# Designing a minibinder against an ASCH domain-containing protein

A tryptophan, flanked by acidic residues and small nonpolar patches, marked the binding site on this bacterial ASCH domain-containing protein. The binder was a helical miniprotein of 81 residues. All structures and effects on binding described here were computed from predicted interfaces, and none was measured.

Target sequence: MLKNVEVFWQNFLDKHELDMLMPDVWMFGDGSSEMGNRLGQLVVSGRKTATCSSLDIYKMEEEQLPKAGQYDIILDGQSQPLAIIRTTKVEIMPMNKVSESFAQAEGEGDLTLDYWYEEHARFFKEELAPYQLQFYPDMLLVCQSFEVVDLYTEKE

Starting binder: SFDEKKPALLRRHGTRAMQRLLFNAERYKREPPDGLALALEDLAAFRRRRPGLSRSFFRQILEAILEHFGAPPDAARELLE

Backbone model:
């Protein structure tokens, strides 16, 4: 896993004549292989071009907010490299003010805002619990739009 | 192995912070001389930020990291306090 990720990143750097440290490496979803694979395939297919996170968790982690221009390495549900994405836009907004176009860009289900809200309410209630934080409908989200800038190619 | 234990840990707590913790622990083993110490510092900070994390789950994470580094299972026992 780690070696494949490092080779993937180095190949990306070489292709674009870049010199920078490896970015964060993670999979989408709730930690399950099934959700990581499902959401990862939406990214690979181009249907998923957005993601969101709890602002309160960024604060609890004392983590810097994402910035336009940053890269991330996305893993599949088996911890193998899948894609490199580049953040194109970051907006902070209340969850209950997320637009239908943003929900569509997240690429899940029937692409409706109602589906997006129901699934994300469930997701955030679980994610907030270890921090002893409560879910509420107007909690602030860090909303990221992104583009795929490389896809991992199997060498076999 | 660590790769075999990660899925169960992530299923129970699959946040980006958890994923970063486990990925960095894997990387630290390759970056001597103090890779275990770095992983344990990260783990201690991880626990402090999550007062709702059960002691039993924290022990599971700690044991997985210790095994990854080849350390005794009761090393760093003070972190379980």
């Amino acid at each position: 896993m780690l070696k494949n990720v490092e080779v993937f990143w180095q190949n990306f750097l070489d292709k674009h004549e870049l010199d920078m440290l490896m970015p964060d490496v993670w999979m989408f979803g709730d930690g399950s292989s099934e959700m990581g694979n499902r959401l990862g395939q939406l990214v690979v297919s181009g249907r998923k071009t957005a993601t969101c996170s709890s602002l309160d968790i960024y604060k609890m982690e004392e983590e810097q907010l994402p910035k336009a221009g940053q890269y991330d390495i996305i893993l599949d549900g088996q911890s193998q490299p899948l894609a490199i994405i580049r953040t194109t836009k970051v907006e902070i907004m209340p969850m209950n003010k997320v637009s239908e176009s943003f929900a569509q860009a997240e690429g899940e289900g029937d692409l409706t805002l109602d589906y997006w809200y129901e699934e994300h309410a469930r997701f955030f209630k679980e994610e907030l619990a270890p921090y002893q934080l409560q879910f509420y409908p107007d909690m602030l989200l860090v909303c990221q739009s992104f583009e795929v800038v490389d896809l991992y190619t199997e060498k076999e | 192995s660590f790769d075999e234990k990660k899925p169960a840990l992530l299923r129970r707590h699959g946040t980006r912070a958890m994923q970063r913790l486990l990925f960095n622990a894997e990387r630290y083993k390759r970056e001597p001389p103090d890779g275990l110490a770095l992983a344990l510092e990260d783990l201690a900070a991880f626990r402090r930020r999550r007062p709702g994390l059960s002691r039993s789950f924290f022990r599971q994470i700690l044991e997985a990291i210790l095994e990854h580094f080849g350390a005794p299972p009761d090393a760093a026992r003070e972190l379980l306090e």

The binder's second helix lay across the tryptophan, target Trp26, which met binder Arg16 and Gln19. Binder Arg16 and Arg20 paired with nearby carboxylates, while Phe23 rested among target Met1, Leu2, Met22 and Val25. The end of the third helix and the following loop faced target Glu61 and the stretch from Pro130 to Gln132.

All mutations were in the binder. Each mutant was built on the reference, the best design up to that point, and replaced it only if predicted to bind better.

## The acidic patches and their surroundings

On this prediction, Arg20Asn + Arg50Ile would make binding weaker. Arg20 had formed salt bridges with target Asp24 and Glu63, which the shorter, neutral asparagine only grazed. Ile50 lay against target Pro130 and Tyr131 but gave up arginine's salt bridge to Glu61 and hydrogen bond to Tyr131. Binder Arg49 also lost its bridge to target Glu61. Lost charge pairing was a plausible cause, though the two sites could not be separated.

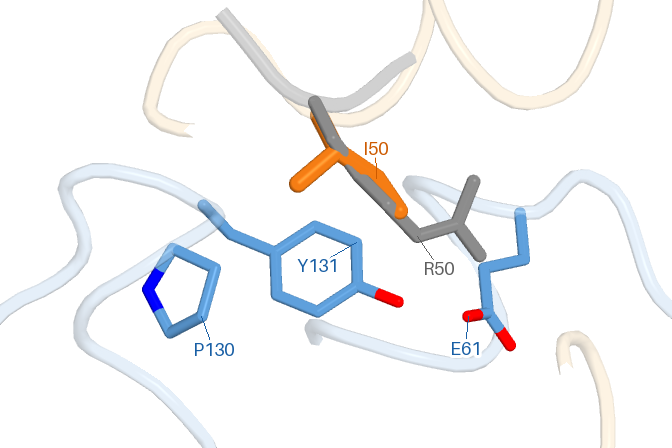
Arg50Ile beside target Glu61, Pro130 and Tyr131, with the old side chain gray, the new one orange and target residues blue. Here and below, any dashes link polar atoms that lie close in one sampled model; the description keeps to bonds found in a majority of the models.

Pro7Arg + Arg50Lys rendered the binder more potent in the prediction. Lys50 kept the salt bridge to target Glu61 and, although it lost the hydrogen bond to Tyr131, lay against both that ring and Pro130. Binder Arg49 gained a bridge to target Glu62. In the first helix, Arg7 only brushed the target, but replacing proline may have steadied the helix. Both mutations entered the reference.

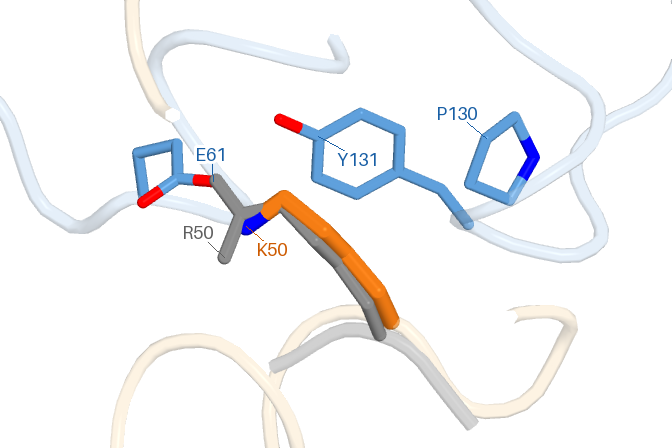
Arg50Lys with target Glu61, Pro130 and Tyr131.

Here is what Ala17Gly + Glu31Gln did: it sharply lowered predicted affinity. Both positions lay in the second helix, where Ala17 had just reached target Glu61 and Tyr131 and neither residue 31 made a steady contact. Binder Arg49 lost its bridge to target Glu62, and Pro51 left target Tyr131. The direct contacts explained little, but glycine favors helices much less than alanine and may have loosened this one.

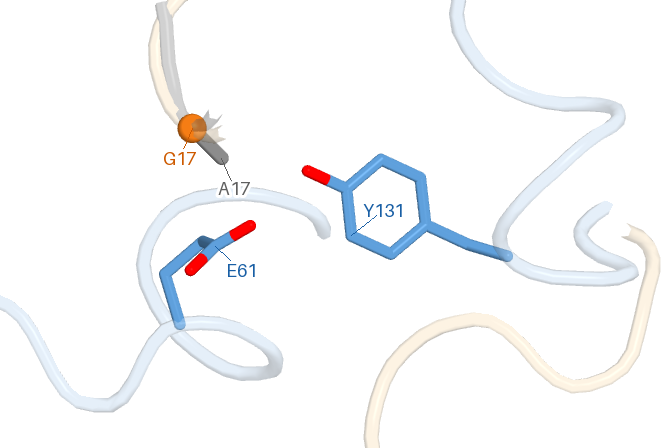
Ala17Gly near target Glu61 and Tyr131.

## The target's N-terminus and the Pro130 edge

In the computational screen, Lys6Tyr + Leu53Ile was predicted to weaken binding. Tyr6, in the first helix, settled against target Met1, which lysine had only skimmed. Ile53, in the loop after the third helix, stayed as marginal to target Pro130 as leucine had been. The contacts did not account for the decline.

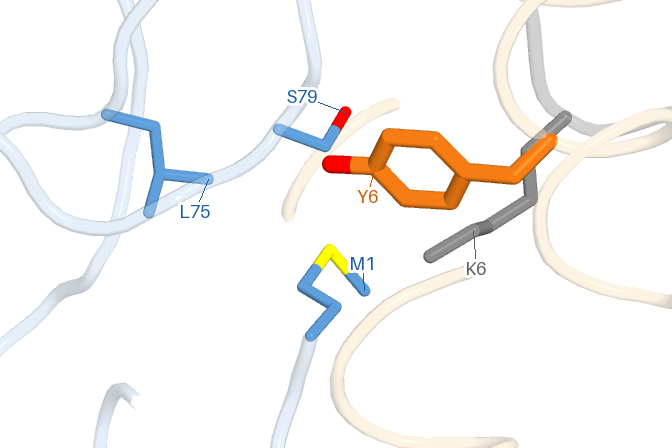
Lys6Tyr with target Met1, Leu75 and Ser79.

Relative to the reference, Glu26Val + Gly52Phe was predicted to bind worse. Val26, in the second helix, added nonpolar contact with target Leu2, and Phe52 leaned on target Pro130 and Tyr131. However, the backbone hydrogen bond from Gly52 to target Pro130 vanished, as did the bridge from binder Arg49 to target Glu61. Glycine can adopt conformations that other residues resist, so this loop may have needed it to present its backbone.

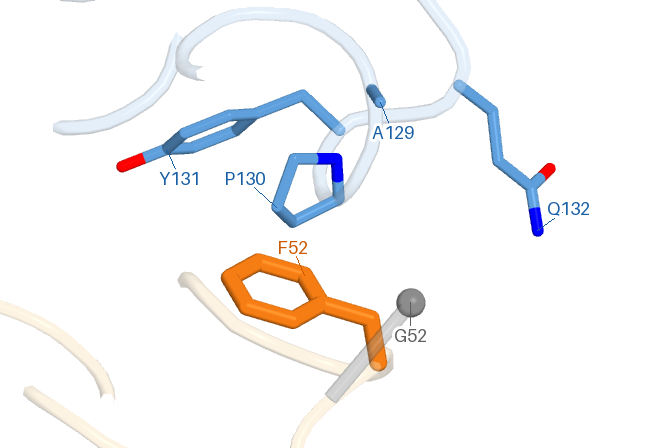
Gly52Phe beside target Ala129, Pro130, Tyr131 and Gln132.

By the same calculation, Asp3Glu + Ala25Val + Glu31His + Pro32Ala would make binding stronger. His31, at the end of the second helix, formed a hydrogen bond with target Glu6, where glutamate had offered only a like charge and no steady contact. Glu3 came within grazing distance of target Met1 and Ser79, while Val25 and Ala32 stayed clear. The histidine was the most visible explanation, but it was not tested alone. All four mutations were carried forward.

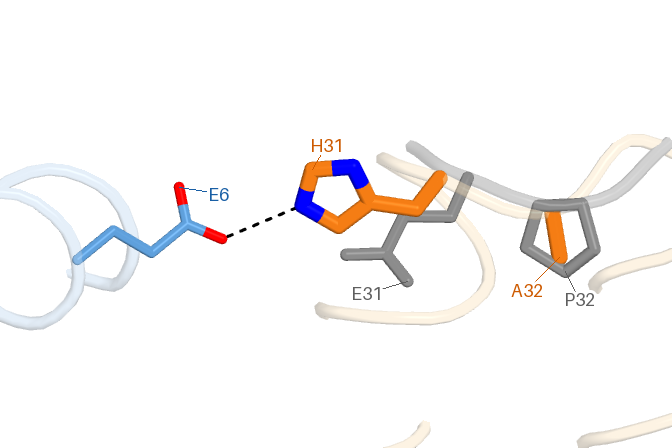
Glu31His and Pro32Ala near target Glu6.

Glu3Arg + Arg30Asp left the binder less potent, according to the model. Arg3, in the first helix, gained contact with target Met1. In the second helix, Arg30 had lain along target Leu2 and paired with Glu6, whereas aspartate hardly reached the leucine and made no bridge. Placing a negative charge near that glutamate may have been unfavorable.

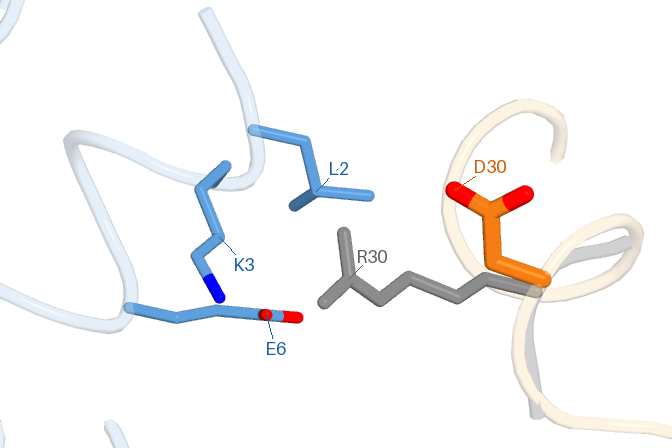
Arg30Asp with target Leu2, Lys3 and Glu6.

## The central helix and the loops beside it

The computed effect of His13Asn + Thr15Ser was to raise affinity. Both positions lay in the loop leading into the second helix and, before and after, only skimmed target Pro130 and Glu127, respectively. Next door, binder Arg16 recovered a salt bridge to target Asp72 that had been present in the starting design. The smaller loop residues may have let that arginine settle more favorably. This mutant became the reference.

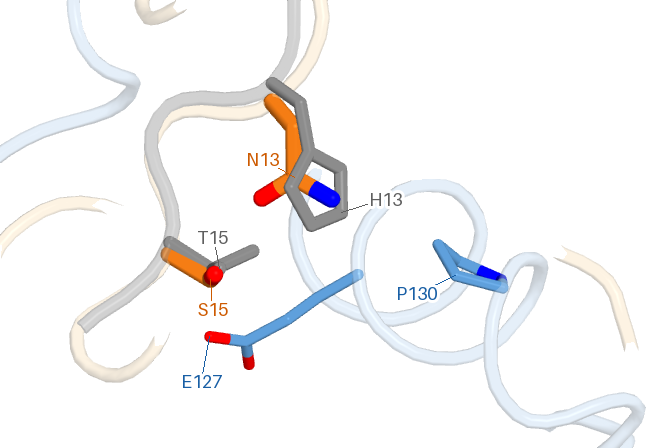
His13Asn and Thr15Ser near target Glu127 and Pro130.

The screen predicted that Phe23Tyr + Lys50Ala would weaken binding. Tyr23 kept phenylalanine's neighbors, target Met1, Leu2, Met22 and Val25, but brought a polar hydroxyl into that nonpolar group. Ala50 still touched target Pro130 and Tyr131 but could not pair with Glu61. Binder Gln19 and Pro51 also lost contact with target Trp26 and Tyr131, respectively. Either mutation could have been responsible.

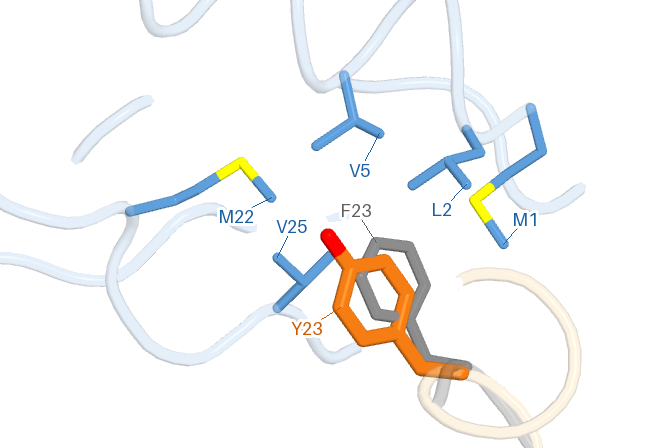
Phe23Tyr among target Met1, Leu2, Val5, Met22 and Val25.

Compared with the reference, Leu10Ser + Arg20Gly + Pro51Leu + Gly52Phe was expected to bind far worse. No reliable binding arrangement emerged, so the new contacts were unknown. Previously, Leu10 in the first helix had rested on target Gly31, and Arg20 had bridged to target Asp24 and Glu63. Pro51 and Gly52 had engaged the stretch from target Pro130 to Gln132. Disturbing all these regions together may have left too little to hold the binder in place.

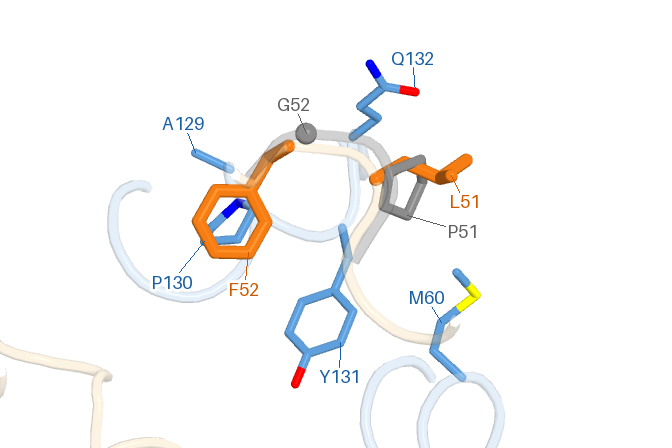
Gly52Phe and Pro51Leu, laid onto the earlier design's pose, with target Met60 and Ala129 through Gln132.

On this prediction, Glu3Pro + Leu10Ile + Gly14Ala + Arg16Tyr would make binding much weaker. Again the binder could not be placed with confidence. Arg16 had paired with target Asp24 and Asp72 while lying against Trp26, and tyrosine could not supply that charge. Proline and the beta-branched isoleucine may also have strained the first helix, while alanine added bulk where the loop passed target Gly29 through Gly31.

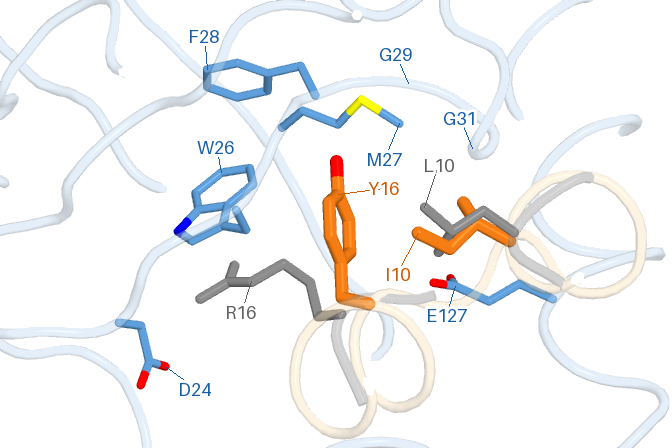
Arg16Tyr and Leu10Ile, laid onto the earlier design's pose, with target residues including Asp24, Trp26 and Gly31.

Asn13Leu + Gly14Arg + Arg16Asn + Arg30His rendered the binder far less potent in the model. Leu13 gained contact with target Pro130 and Tyr131, and Arg14 engaged target Gly29, Asp30 and Glu127. However, Asn16 exchanged arginine's contacts with target Asp24, Asp72 and Trp26 for a hydrogen bond to Tyr58. His30 kept target Leu2 but lost Glu6, and binder Leu10 and Arg49 lost their hold on target Gly31 and Glu61. The new loop contacts apparently did not make up for those displaced.

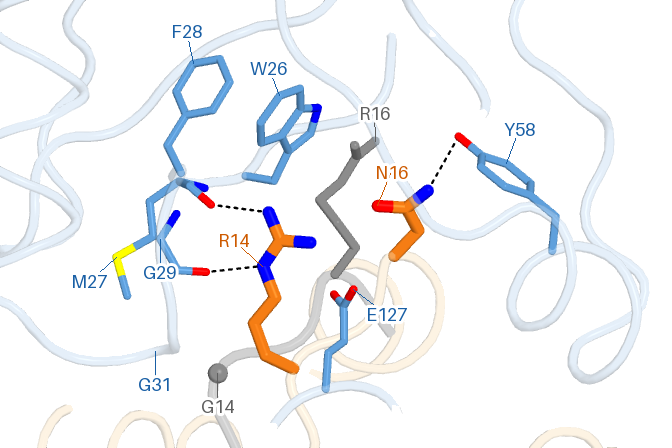
Gly14Arg and Arg16Asn with target residues including Trp26, Gly29, Tyr58 and Glu127.

As for Leu10Phe + Pro51Leu, it greatly lowered predicted affinity. Phe10 reached target Met27 as well as Gly31, while Leu51 kept target Gln132 but lost Tyr131. Along the second helix, Arg16, Gln19 and Phe23 lost contact with target Asp72, Trp26 and Met1, respectively. A bulkier residue at position 10, or a loop deprived of its rigid proline, may have unseated that helix.

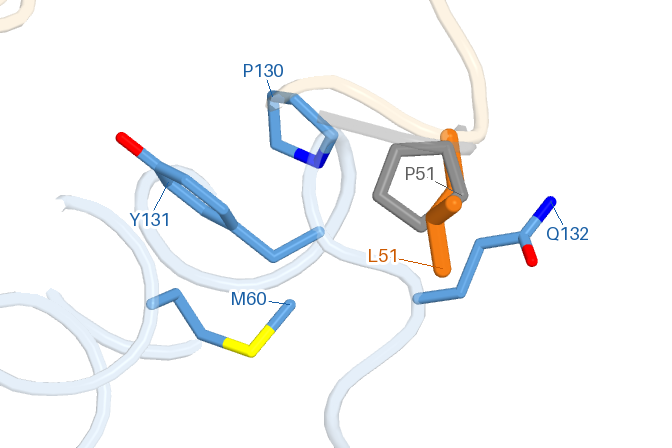
Pro51Leu with target Met60, Pro130, Tyr131 and Gln132.

## The charged contacts and the ring at position 23

In the screen, Arg30Ala + Lys50Arg was predicted to leave binding about unchanged. Ala30 lost the bridge to target Glu6 and most contact with Leu2. Arg50 kept lysine's partners and added a hydrogen bond to target Tyr131, although binder Arg49 let go of target Glu62. Either Arg30 contributed little or the changes offset each other. The reference stayed as it was.

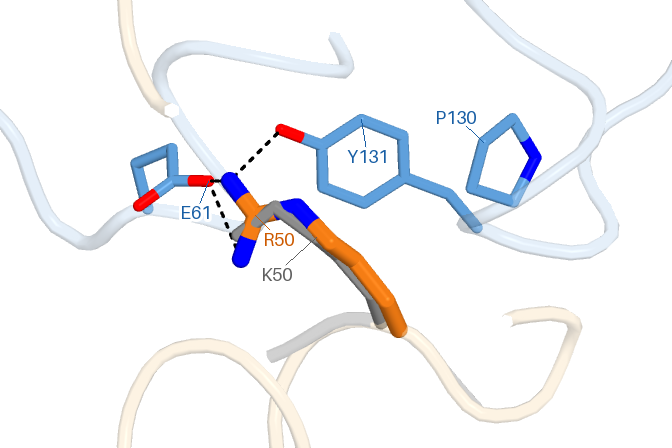
Lys50Arg with target Glu61, Pro130 and Tyr131.

Relative to the reference, Arg20His + Phe23Tyr was expected to bind much worse. His20 touched target Asp24 and hydrogen-bonded to the backbone of Val25, but arginine's salt bridges were gone. The binder shifted, with Tyr23 meeting target Val5 in place of Met1, and Arg16 losing target Asp24 and Asp72. Histidine, short and mostly uncharged, seemed a poor substitute here, though the tyrosine may have shared the blame.

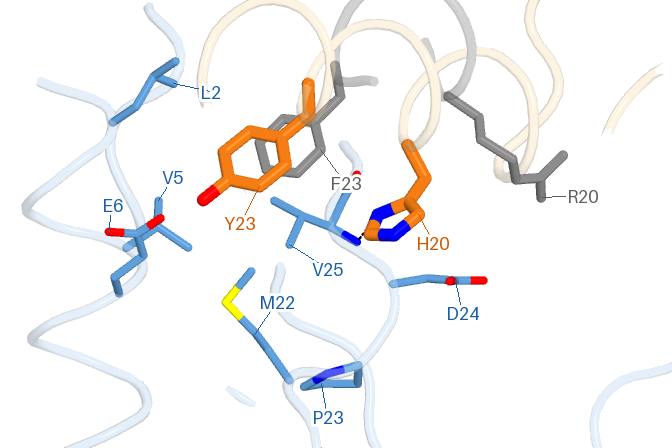
Phe23Tyr and Arg20His with target residues including Leu2, Val5, Met22, Asp24 and Val25.

As modelled, Gln19Gly + Arg20Thr would make binding far weaker. Gln19 had lain against target Trp26 and hydrogen-bonded to the backbone of Met27, and glycine did neither. Thr20 hydrogen-bonded to target Val25 but could not replace the charge pairing with Asp24 and Glu63. The binder again shifted, and Arg16 again lost its bridges. This suggested that the long side chains on this face helped fix the helix's position.

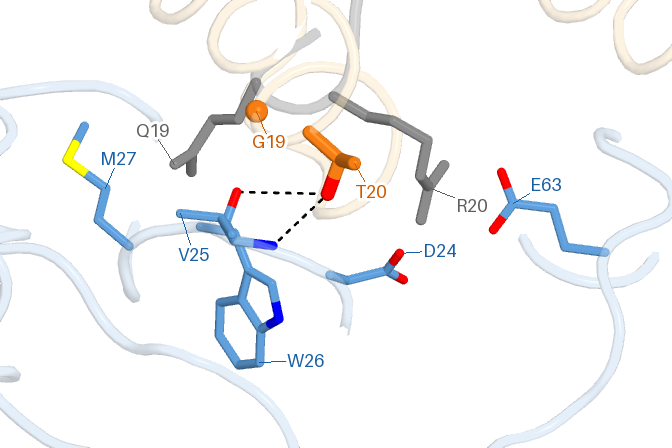
Arg20Thr and Gln19Gly with target Asp24, Val25, Trp26, Met27 and Glu63.

Met18Leu + Arg30Ala + Leu38Arg + Lys50Arg made the binder neither clearly more nor less potent in the prediction. Positions 18 and 38, in the second and third helices, had no steady target contact before or after. As earlier, Ala30 gave up target Glu6 and Arg50 gained a hydrogen bond to target Tyr131. The two additional mutations thus appeared to matter little, and none of the four was kept.

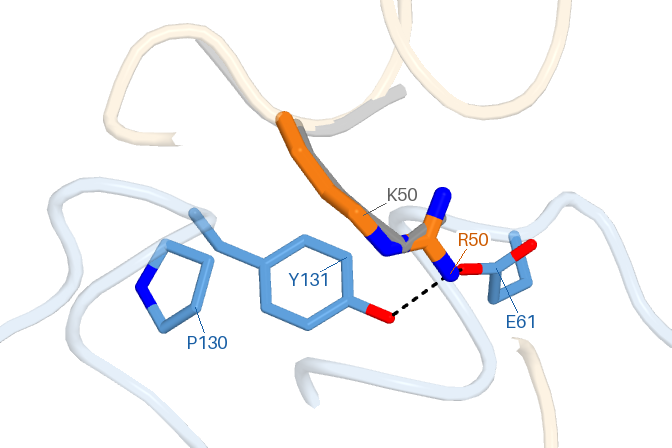
Lys50Arg beside target Glu61, Pro130 and Tyr131.

Here is what Arg49Lys + Lys50Leu did: it kept predicted affinity about the same. Lys49 retained contact with target Glu61, including a hydrogen bond to its backbone, but lost the salt bridges to Glu61 and Glu62. Leu50 lost its own bridge while still covering target Pro130 and Tyr131. Charge pairing here therefore looked dispensable, and nonpolar contact may have sufficed. The reference was retained.

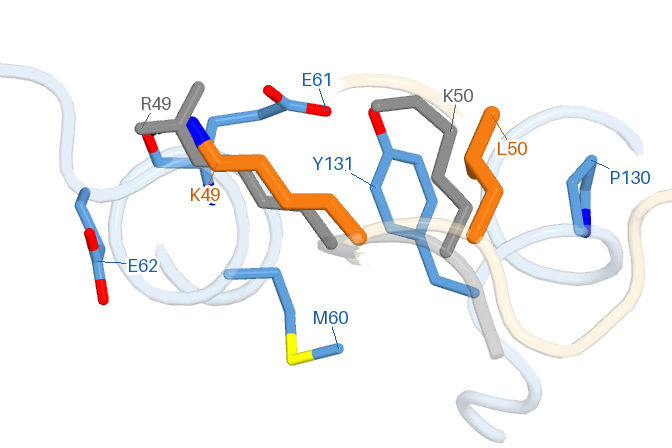
Arg49Lys and Lys50Leu with target Met60, Glu61, Glu62, Pro130 and Tyr131.

## The interface as a whole

The best design combined Asp3Glu + Pro7Arg + His13Asn + Thr15Ser + Ala25Val + Glu31His + Pro32Ala + Arg50Lys. It was predicted to bind far better than the starting binder, with a confidently modelled interface.

Final binder: SFEEKKRALLRRNGSRAMQRLLFNVERYKRHAPDGLALALEDLAAFRRRKPGLSRSFFRQILEAILEHFGAPPDAARELLE

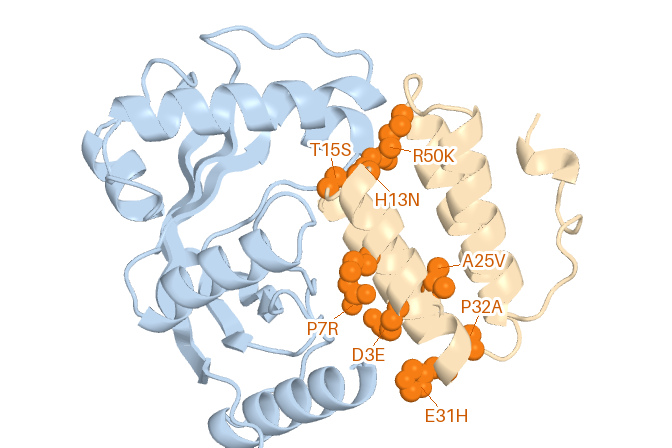
The final complex, with the target pale blue, the binder pale orange and side chains that differ from the start as orange spheres.

The predictions favored a second helix carrying long, positive side chains at positions 16 and 20, facing target Asp24, Asp72 and Glu63. They also favored Gln19 against target Trp26 and an unsubstituted phenyl ring at position 23 for the nonpolar patch. On either side, they favored Leu10 over target Gly31 and the Pro51 and Gly52 pair along target Pro130 to Gln132. Every mutant that altered one of these positions was predicted to bind worse, although each carried more than one mutation.

The margins allowed more choice. Lysine, arginine or leucine could serve at binder position 50 with suitable accompanying residues, and alanine was tolerated at position 30 alongside Arg50. A hydrogen-bond donor at position 31 and small polar residues at 13 and 15 accompanied predicted gains. The predictions argued against glycine within the second helix, a negative charge near target Glu6, and added bulk that gained contacts at the edge while displacing those in the center.